Q: The target is an acyl-CoA thioester hydrolase from Fusobacteriota.

Target sequence: MNKNCHTIDHRVYYNETDQMGRVYHSNYVIWMEKGRTEFIRTKKISYKSLEEDGIFLPVSDIDIKFLKAIEYDMEIKIKTILIDINRIKVKFRYEFYDKDMQILFGIGNTTNIFVDKDGIPKRVQKELMEKIRS

Starting binder sequence: MLRLTFEKNGYKIYARIRPSPDNPSHVRIRFDFVPPKKGKLKKIMSLEMPPEDLDGVDRFIAVFLGRR

Here is the predicted structure of the unmutated complex.
């Protein structure tokens, strides 16, 4: 039913926080990477397998709104949503919730561009696009 | 609006900071990353946060440029 989204769990460790116990905001980038990595695995694809085929998916655009602080030892849910895909790019939305999905901590978005090993944009085969879309 | 230009990891970076139009207690920061070689992917980062959280932005840039 929700083939276009995938949710992962994460416990916030001390090394992700400052001495006041608040999360360094840069960890959102890492959490979004984890989220889209696991989303892609639900399509029976791994980033490693794509890269072995010469296909890379760097982020071209990222935006993040920080709504409420995330703190040490919280359990959070990271929901990754496929917003759009074509043969050139993939757009993801990310929502960061508490363990009960009651509090929204933040919202992120990425645009990922298909590139070759030299970082030059490329158009991928339709079959790959359809597999991610499925 | 505050504007800054600097370089990191071979990227020329243009930063713009302004009050958030949607939330008056927040700032919006946009970074445009121009790659060192033609044909390489240009990158954009936009953040919306309370102004007191700006201390971590340099680390944010480093993490973003070091990841895929």
């Amino acid at each position: 039913m929700n083939k276009n989204c995938h949710t992962i769990d994460h416990r916030v460790y001390y090394n992700e926080t400052d001495q006041m116990g608040r999360v360094y905001h840069s960890n959102y980038v890492i959490w979004m990477e984890k989220g889209r990595t696991e989303f892609i695995r639900t399509k029976k694809i791994s980033y490693k397998s794509l890269e072995e085929d010469g296909i890379f998916l760097p982020v071209s655009d990222i935006d993040i709104k920080f709504l409420k602080a995330i703190e040490y030892d919280m359990e959070i849910k990271i929901k990754t949503i496929l917003i759009d895909i074509n043969r050139i790019k993939v757009k993801f939305r990310y929502e960061f919730y508490d363990k009960d999905m009651q509090i929204l901590f933040g919202i992120g978005n990425t645009t990922n561009i298909f590139v070759d090993k030299d970082g030059i944009p490329k158009r991928v085969q339709k079959e790959l696009m359809e597999k991610i879309r499925s | 609006m505050l504007r800054l230009t600097f370089e990191k990891n071979g990227y020329k970076i243009y930063a713009r900071i302004r009050p958030s139009p949607d939330n008056p207690s927040h700032v919006r920061i946009r970074f445009d990353f121009v790659p060192p070689k033609k044909g390489k992917l240009k990158k954009i980062m936009s953040l919306e946060m309370p102004p007191e959280d700006l201390d971590g932005v340099d680390r944010f840039i480093a993490v973003f440029l070091g990841r895929r």

A: All structures and changes in binding described here are computational predictions, not experimental observations.

Q: What does H26Q+R67N do to the starting binder?

A: Predicted affinity stays about level, so neither mutation is kept. Binder H26 only grazes target F66, whereas glutamine hydrogen-bonds to its backbone. Binder R67, also in a loop, gives up a salt bridge with target E33, but asparagine hydrogen-bonds to target E33 and R36 and rests on V29. These gains may offset the loss.

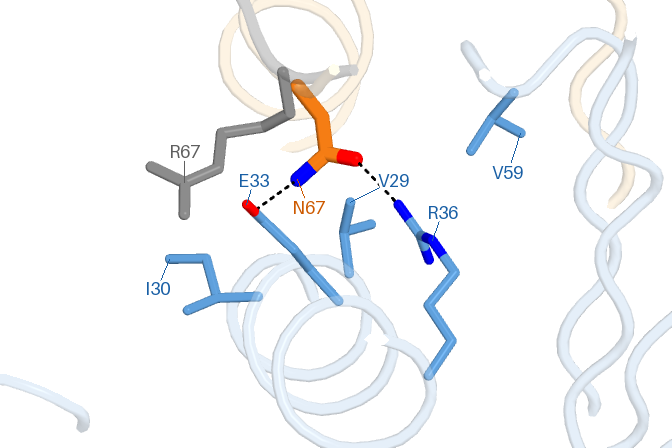
Binder R67N with target V29, I30, E33, R36 and V59, showing the old side chain in gray, the new one in orange and target residues in blue. In every panel, a dashed line is a polar contact in that particular model; the text follows the consensus of the predictions, so the two can differ.

Q: How does F33L+L41K+K43R+F60Y fare?

A: It ranks about the same, and the parent sequence stays. The binder shifts its pose: loop position 41 leaves target P58, S60 and I113, and helix position 60 leaves target H25, S26, V29, I64 and F66. Binder position 43 goes from packing against target S60 to brushing D61, while 33 has no steady contact either way. Binder K42 gains a hydrogen bond to target S60, but other polar links break. The contacts do not explain why so much loss costs so little.

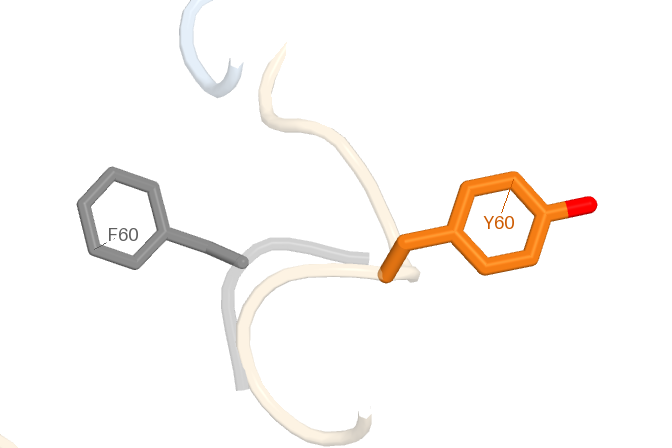
Binder F60Y, with the old binder laid onto the new pose and no target residue near enough to draw.

Q: What about K40R+M45Q?

A: Predicted affinity falls sharply, and the pair is dropped. In the parent sequence, loop residue K40 hydrogen-bonds to the backbone of target D118, and M45, on the fourth strand, lies against target I62. The variant cannot be placed reliably. Polar glutamine may suit that isoleucine poorly, though the trial does not separate the mutations.

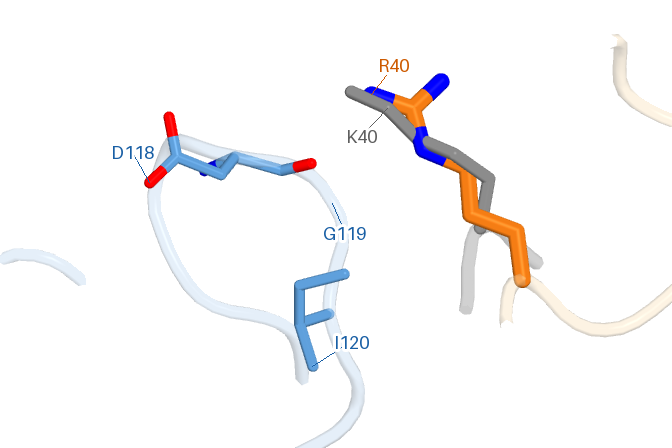
Binder K40R, with the variant laid onto the earlier pose, beside target D118, G119 and I120.

Q: And L41K+R67Y?

A: It underperforms in silico and is set aside. It replaces both the leucine resting on target P58, S60 and I113 and the arginine paired with target E33, and no dependable pose emerges. L41K appeared earlier without a net penalty, so the tyrosine or the combination may be responsible.

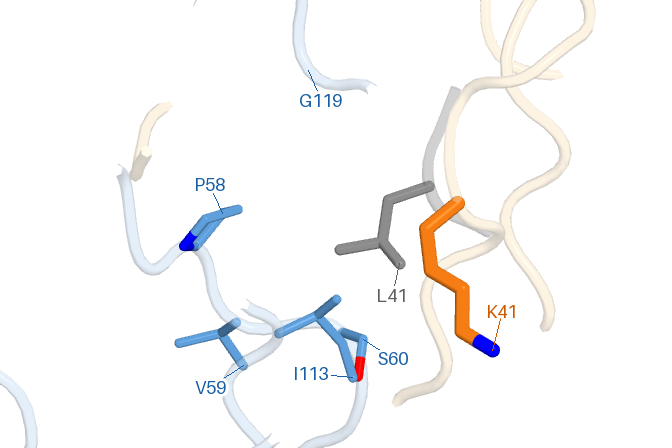
Binder L41K with target P58, V59, S60, I113 and G119.

Q: What happens with K43R+V63E?

A: The ranking hardly moves, leaving the parent sequence in place. Binder R43 keeps the lysine's contact with target S60 and adds a hydrogen bond to the target V59 backbone. On the binder helix, V63 touches target S26, V29 and I30, while glutamate retains V29 and I30, presumably through its nonpolar stem. Binder L47 also loses target F66.

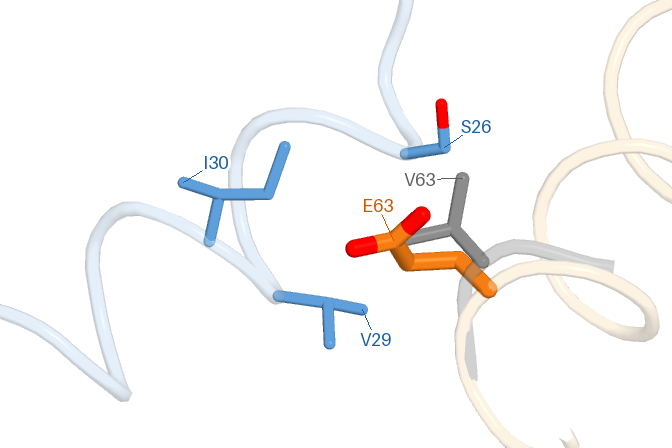
Binder V63E with target S26, V29 and I30.

Q: How does S46K+F60I compare?

A: Predicted affinity rises greatly, and this becomes the parent sequence. Like the serine, binder K46 pairs its backbone with target I62 and I64 and lies against target D63, whose negative charge may favor lysine, although no salt bridge appears. The smaller binder I60 keeps target H25, S26 and F66 but gives up V29 and I64, perhaps letting the helix sit more comfortably. Elsewhere, binder K43 trades packing on target S60 for a hydrogen bond to the V59 backbone, and binder D22 and L47 lose target K65 and F66, respectively. Neither mutation can be credited alone.

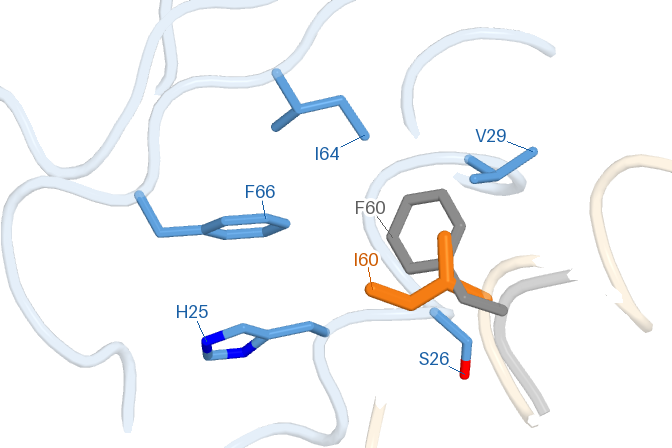
Binder F60I with target H25, S26, V29, I64 and F66.

Q: What does D53I+V63I do on that background?

A: It is predicted to destabilize the complex strongly and is discarded. Both positions are on the binder helix. D53 rests against target H25, a contact that isoleucine fails to hold, while I63 meets target S26, V29 and I30 just as valine does. Binder K43 also loses its bond to target V59. The lost contacts or extra bulk at binder position 63 could be the cause.

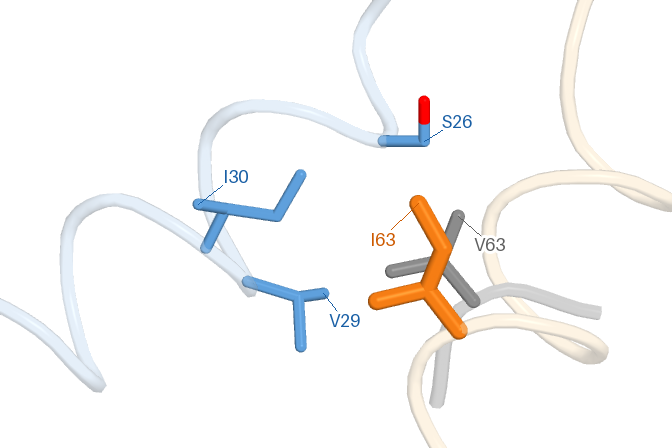
Binder V63I with target S26, V29 and I30.

Q: And M45F+R59K?

A: That variant ranks far lower and is not kept. In the parent sequence, M45 touches target I62, and helix residue R59 lies along target Y24 and S26. With no trustworthy pose, the new contacts are unknown. A rigid ring may not fit where flexible methionine does, or lysine may cover less surface than arginine.

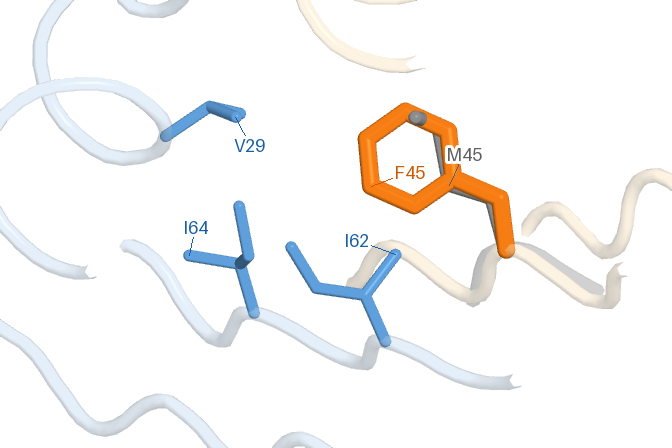
Binder M45F with target V29, I62 and I64.

Q: What comes of L47M+R67S?

A: Predicted affinity falls, so the parent sequence stands. Binder strand position 47 switches from target I64 to F66. Binder S67 only skims target V29 and E33, where arginine forms a salt bridge with E33. Unlike the earlier asparagine, serine supplies no replacement hydrogen bonds, which may contribute to the decline.

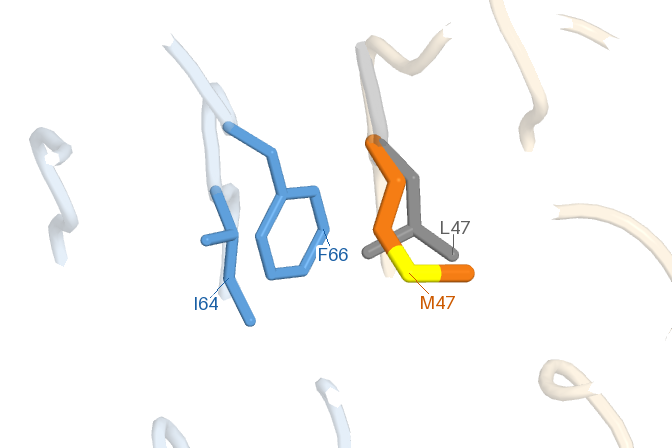
Binder L47M with target I64 and F66.

Q: How about L41M+E48D?

A: It outperforms the parent sequence in silico, and both mutations carry forward. Binder M41 covers target P58, S60 and I113 as leucine does. Binder D48 preserves the backbone pairing with target I64 and F66 and the contact with K65. The salt bridge from binder D22 to target K65 returns. That, or a subtly better fit at either position, may account for the gain.

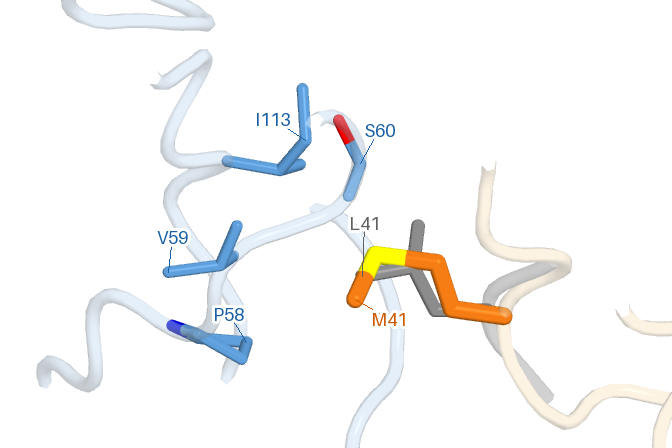
Binder L41M with target P58, V59, S60 and I113.

Q: What is the effect of K8L+V63T?

A: Predicted affinity is essentially unchanged, and the pair is not adopted. Position 8, on the binder's first strand, has no lasting target contact as either residue. Threonine, branched like valine, keeps the packing against target S26, V29 and I30. A salt bridge appears between binder D53 and target R22 without evident net benefit.

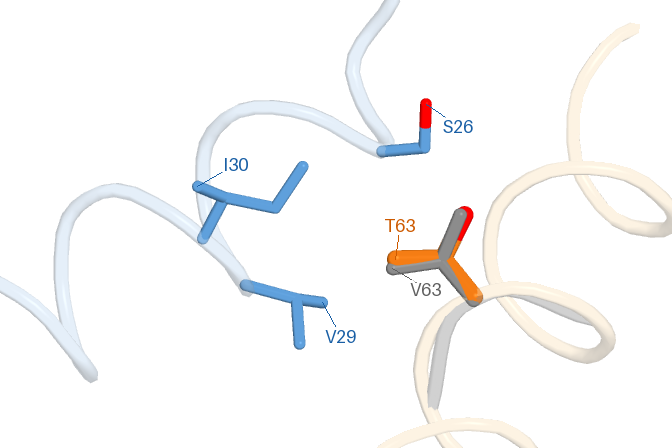
Binder V63T with target S26, V29 and I30.

Q: Where does M41T+K43N+K46R+R59S land?

A: It ranks far below the parent sequence, which is retained. Binder T41 loses the target P58, S60 and I113 patch, and binder S59 merely brushes target S26, where arginine covers Y24 and S26. Binder position 43 moves its hydrogen bond from the backbone of target V59 to that of S60, while R46 keeps the lysine's contacts. Shortening the side chains at 41 and 59 plausibly costs more than a new hydrogen bond from binder D53 to target H25 repays.

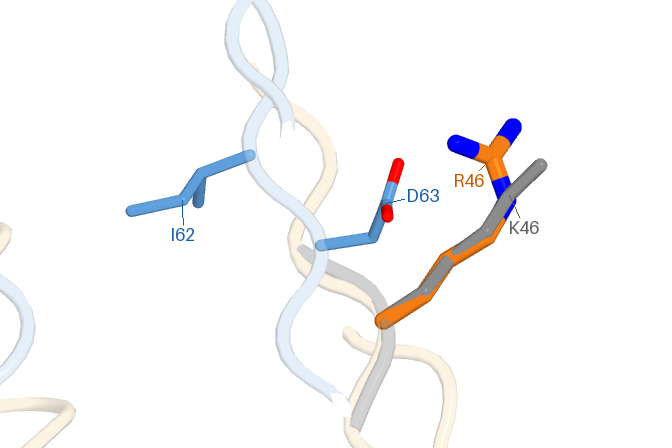
Binder K46R with target I62 and D63.

Q: And V34I+V63T?

A: It performs about equally in silico, so nothing carries forward. Position 34, on the binder's third strand, makes no steady target contact before or after. Threonine again stands in for valine against target S26, V29 and I30.

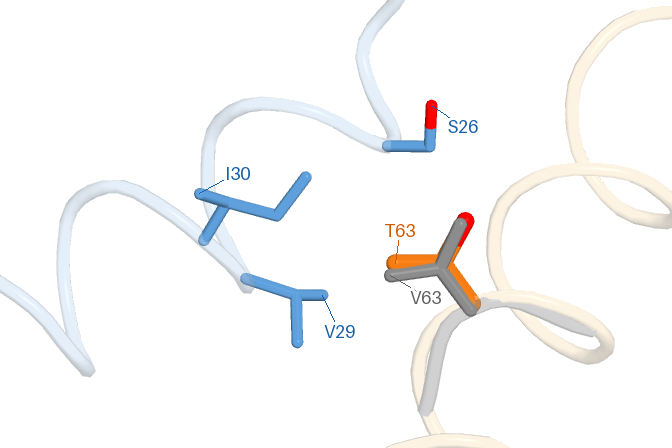
Binder V63T beside target S26, V29 and I30.

Q: What does I13V+F33L+P50L+V63T give?

A: This set is predicted to stabilize the complex and becomes the parent sequence. Binder strand positions 13 and 33 have no steady target contact in either form, and loop position 50 loses a faint touch on target F66. Binder T63 keeps valine's partners, while binder L47 regains target F66. Since the other trials with V63T are neutral, its companions may help by adjusting the binder's fold, but the contacts say little about how.

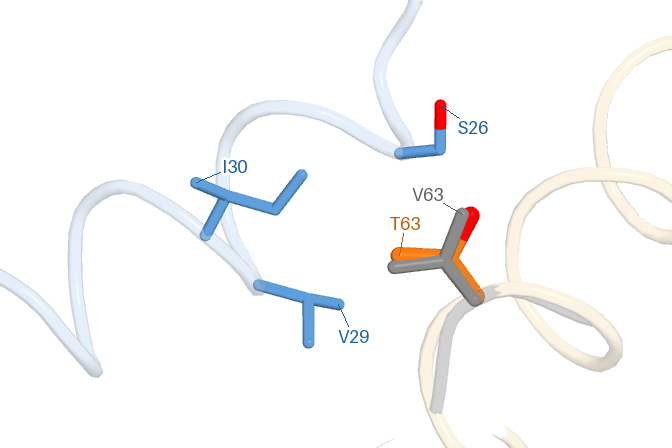
Binder V63T with target S26, V29 and I30.

Q: How does D48A+T63S fare?

A: It ranks lower and is dropped. Binder A48 keeps the backbone pairing with target I64 and F66 and still touches K65, but offers that lysine no negative charge, and binder D22 loses its salt bridge to it. Binder S63 hydrogen-bonds to the target S26 backbone but no longer reaches I30. These losses may outweigh the gains, which include hydrogen bonds from binder H26 and R68 to target F66 and R36, respectively.

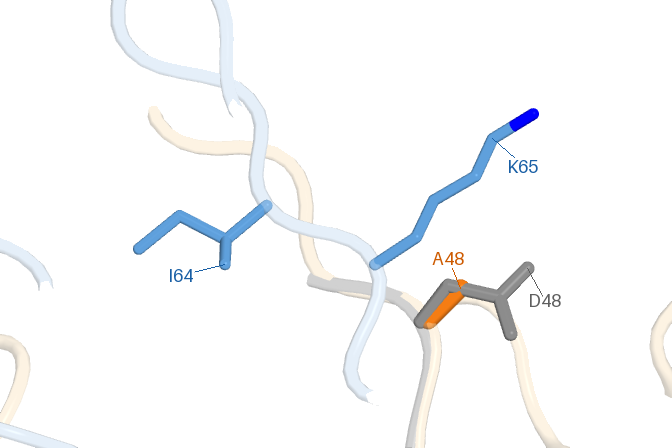
Binder D48A with target I64 and K65.

Q: What about R28E+K46R+L47Y+D48N?

A: It underperforms by a wide margin in silico, and the parent sequence stays. Binder strand position 28 loses its salt bridge with target D63, although binder R46 forms one instead. Binder Y47 still meets target I64 and F66, N48 still touches target K65, and the backbone pairing survives. Binder I60 loses target F66, while binder F64 gains target V29. A poorer charge match to target D63 and K65 is a plausible cause, as is crowding by tyrosine.

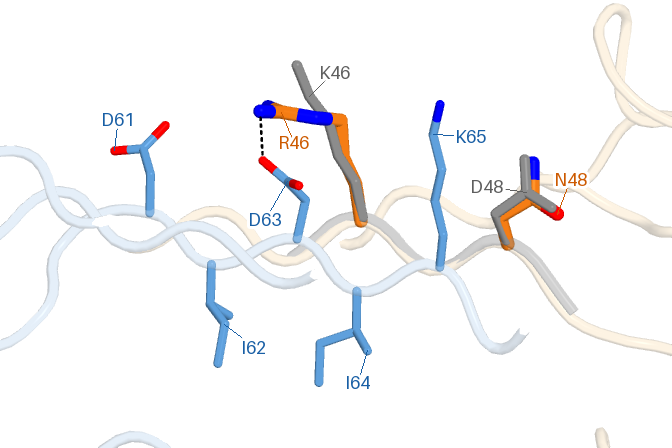
Binder K46R+D48N with target D61, I62, D63, I64 and K65.

Q: Which design ranks highest overall?

A: The one carrying I13V+F33L+L41M+S46K+E48D+P50L+F60I+V63T, whose predicted affinity is far above that of the start and whose interface is modelled with confidence.

Final binder sequence: MLRLTFEKNGYKVYARIRPSPDNPSHVRIRFDLVPPKKGKMKKIMKLDMLPEDLDGVDRIIATFLGRR

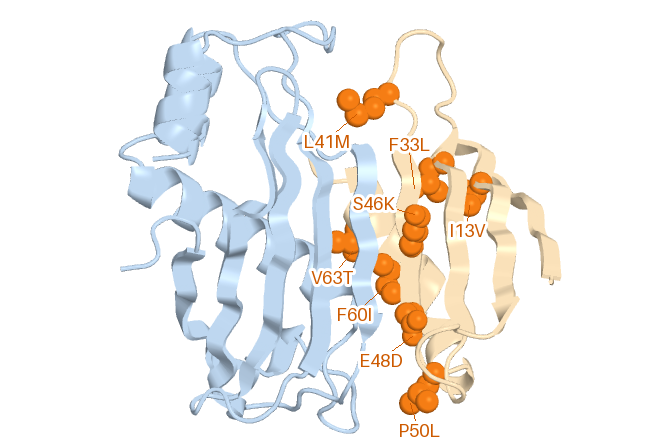
The final complex, with the target in pale blue, the binder in pale orange and side chains that differ from the start as orange spheres.

Q: So what does this target want from a binder?

A: The predictions favor a strand that pairs with target S60 through F66, using the backbones of binder positions 44, 46 and 48. Nonpolar binder M45, L47 and M49 cover target I62, I64 and F66. The surrounding charges are complementary, with binder R28 and K46 near target D63, and binder D22 and D48 near target K65.

On the binder helix, they favor isoleucine at 60 against target H25, S26 and F66, and a compact branched residue, valine or threonine, at 63 against target S26, V29 and I30. The top design also keeps binder D53 on target H25, the long R59 on target Y24 and S26, and F64 on target V59 and I62. In the binder loops, a sizeable nonpolar residue at 41 suits target S60 and I113, while arginines at 67 and 68 pair with target E33 and E51.

The predictions disfavor variants that put glutamine or phenylalanine at binder position 45, remove the acid at 48 or 53, reverse the charge at 28, or cut 59, 63 or 67 down to serine. Both variants with K46R also rank far lower. Every trial combines mutations, so these preferences for single positions remain inferences.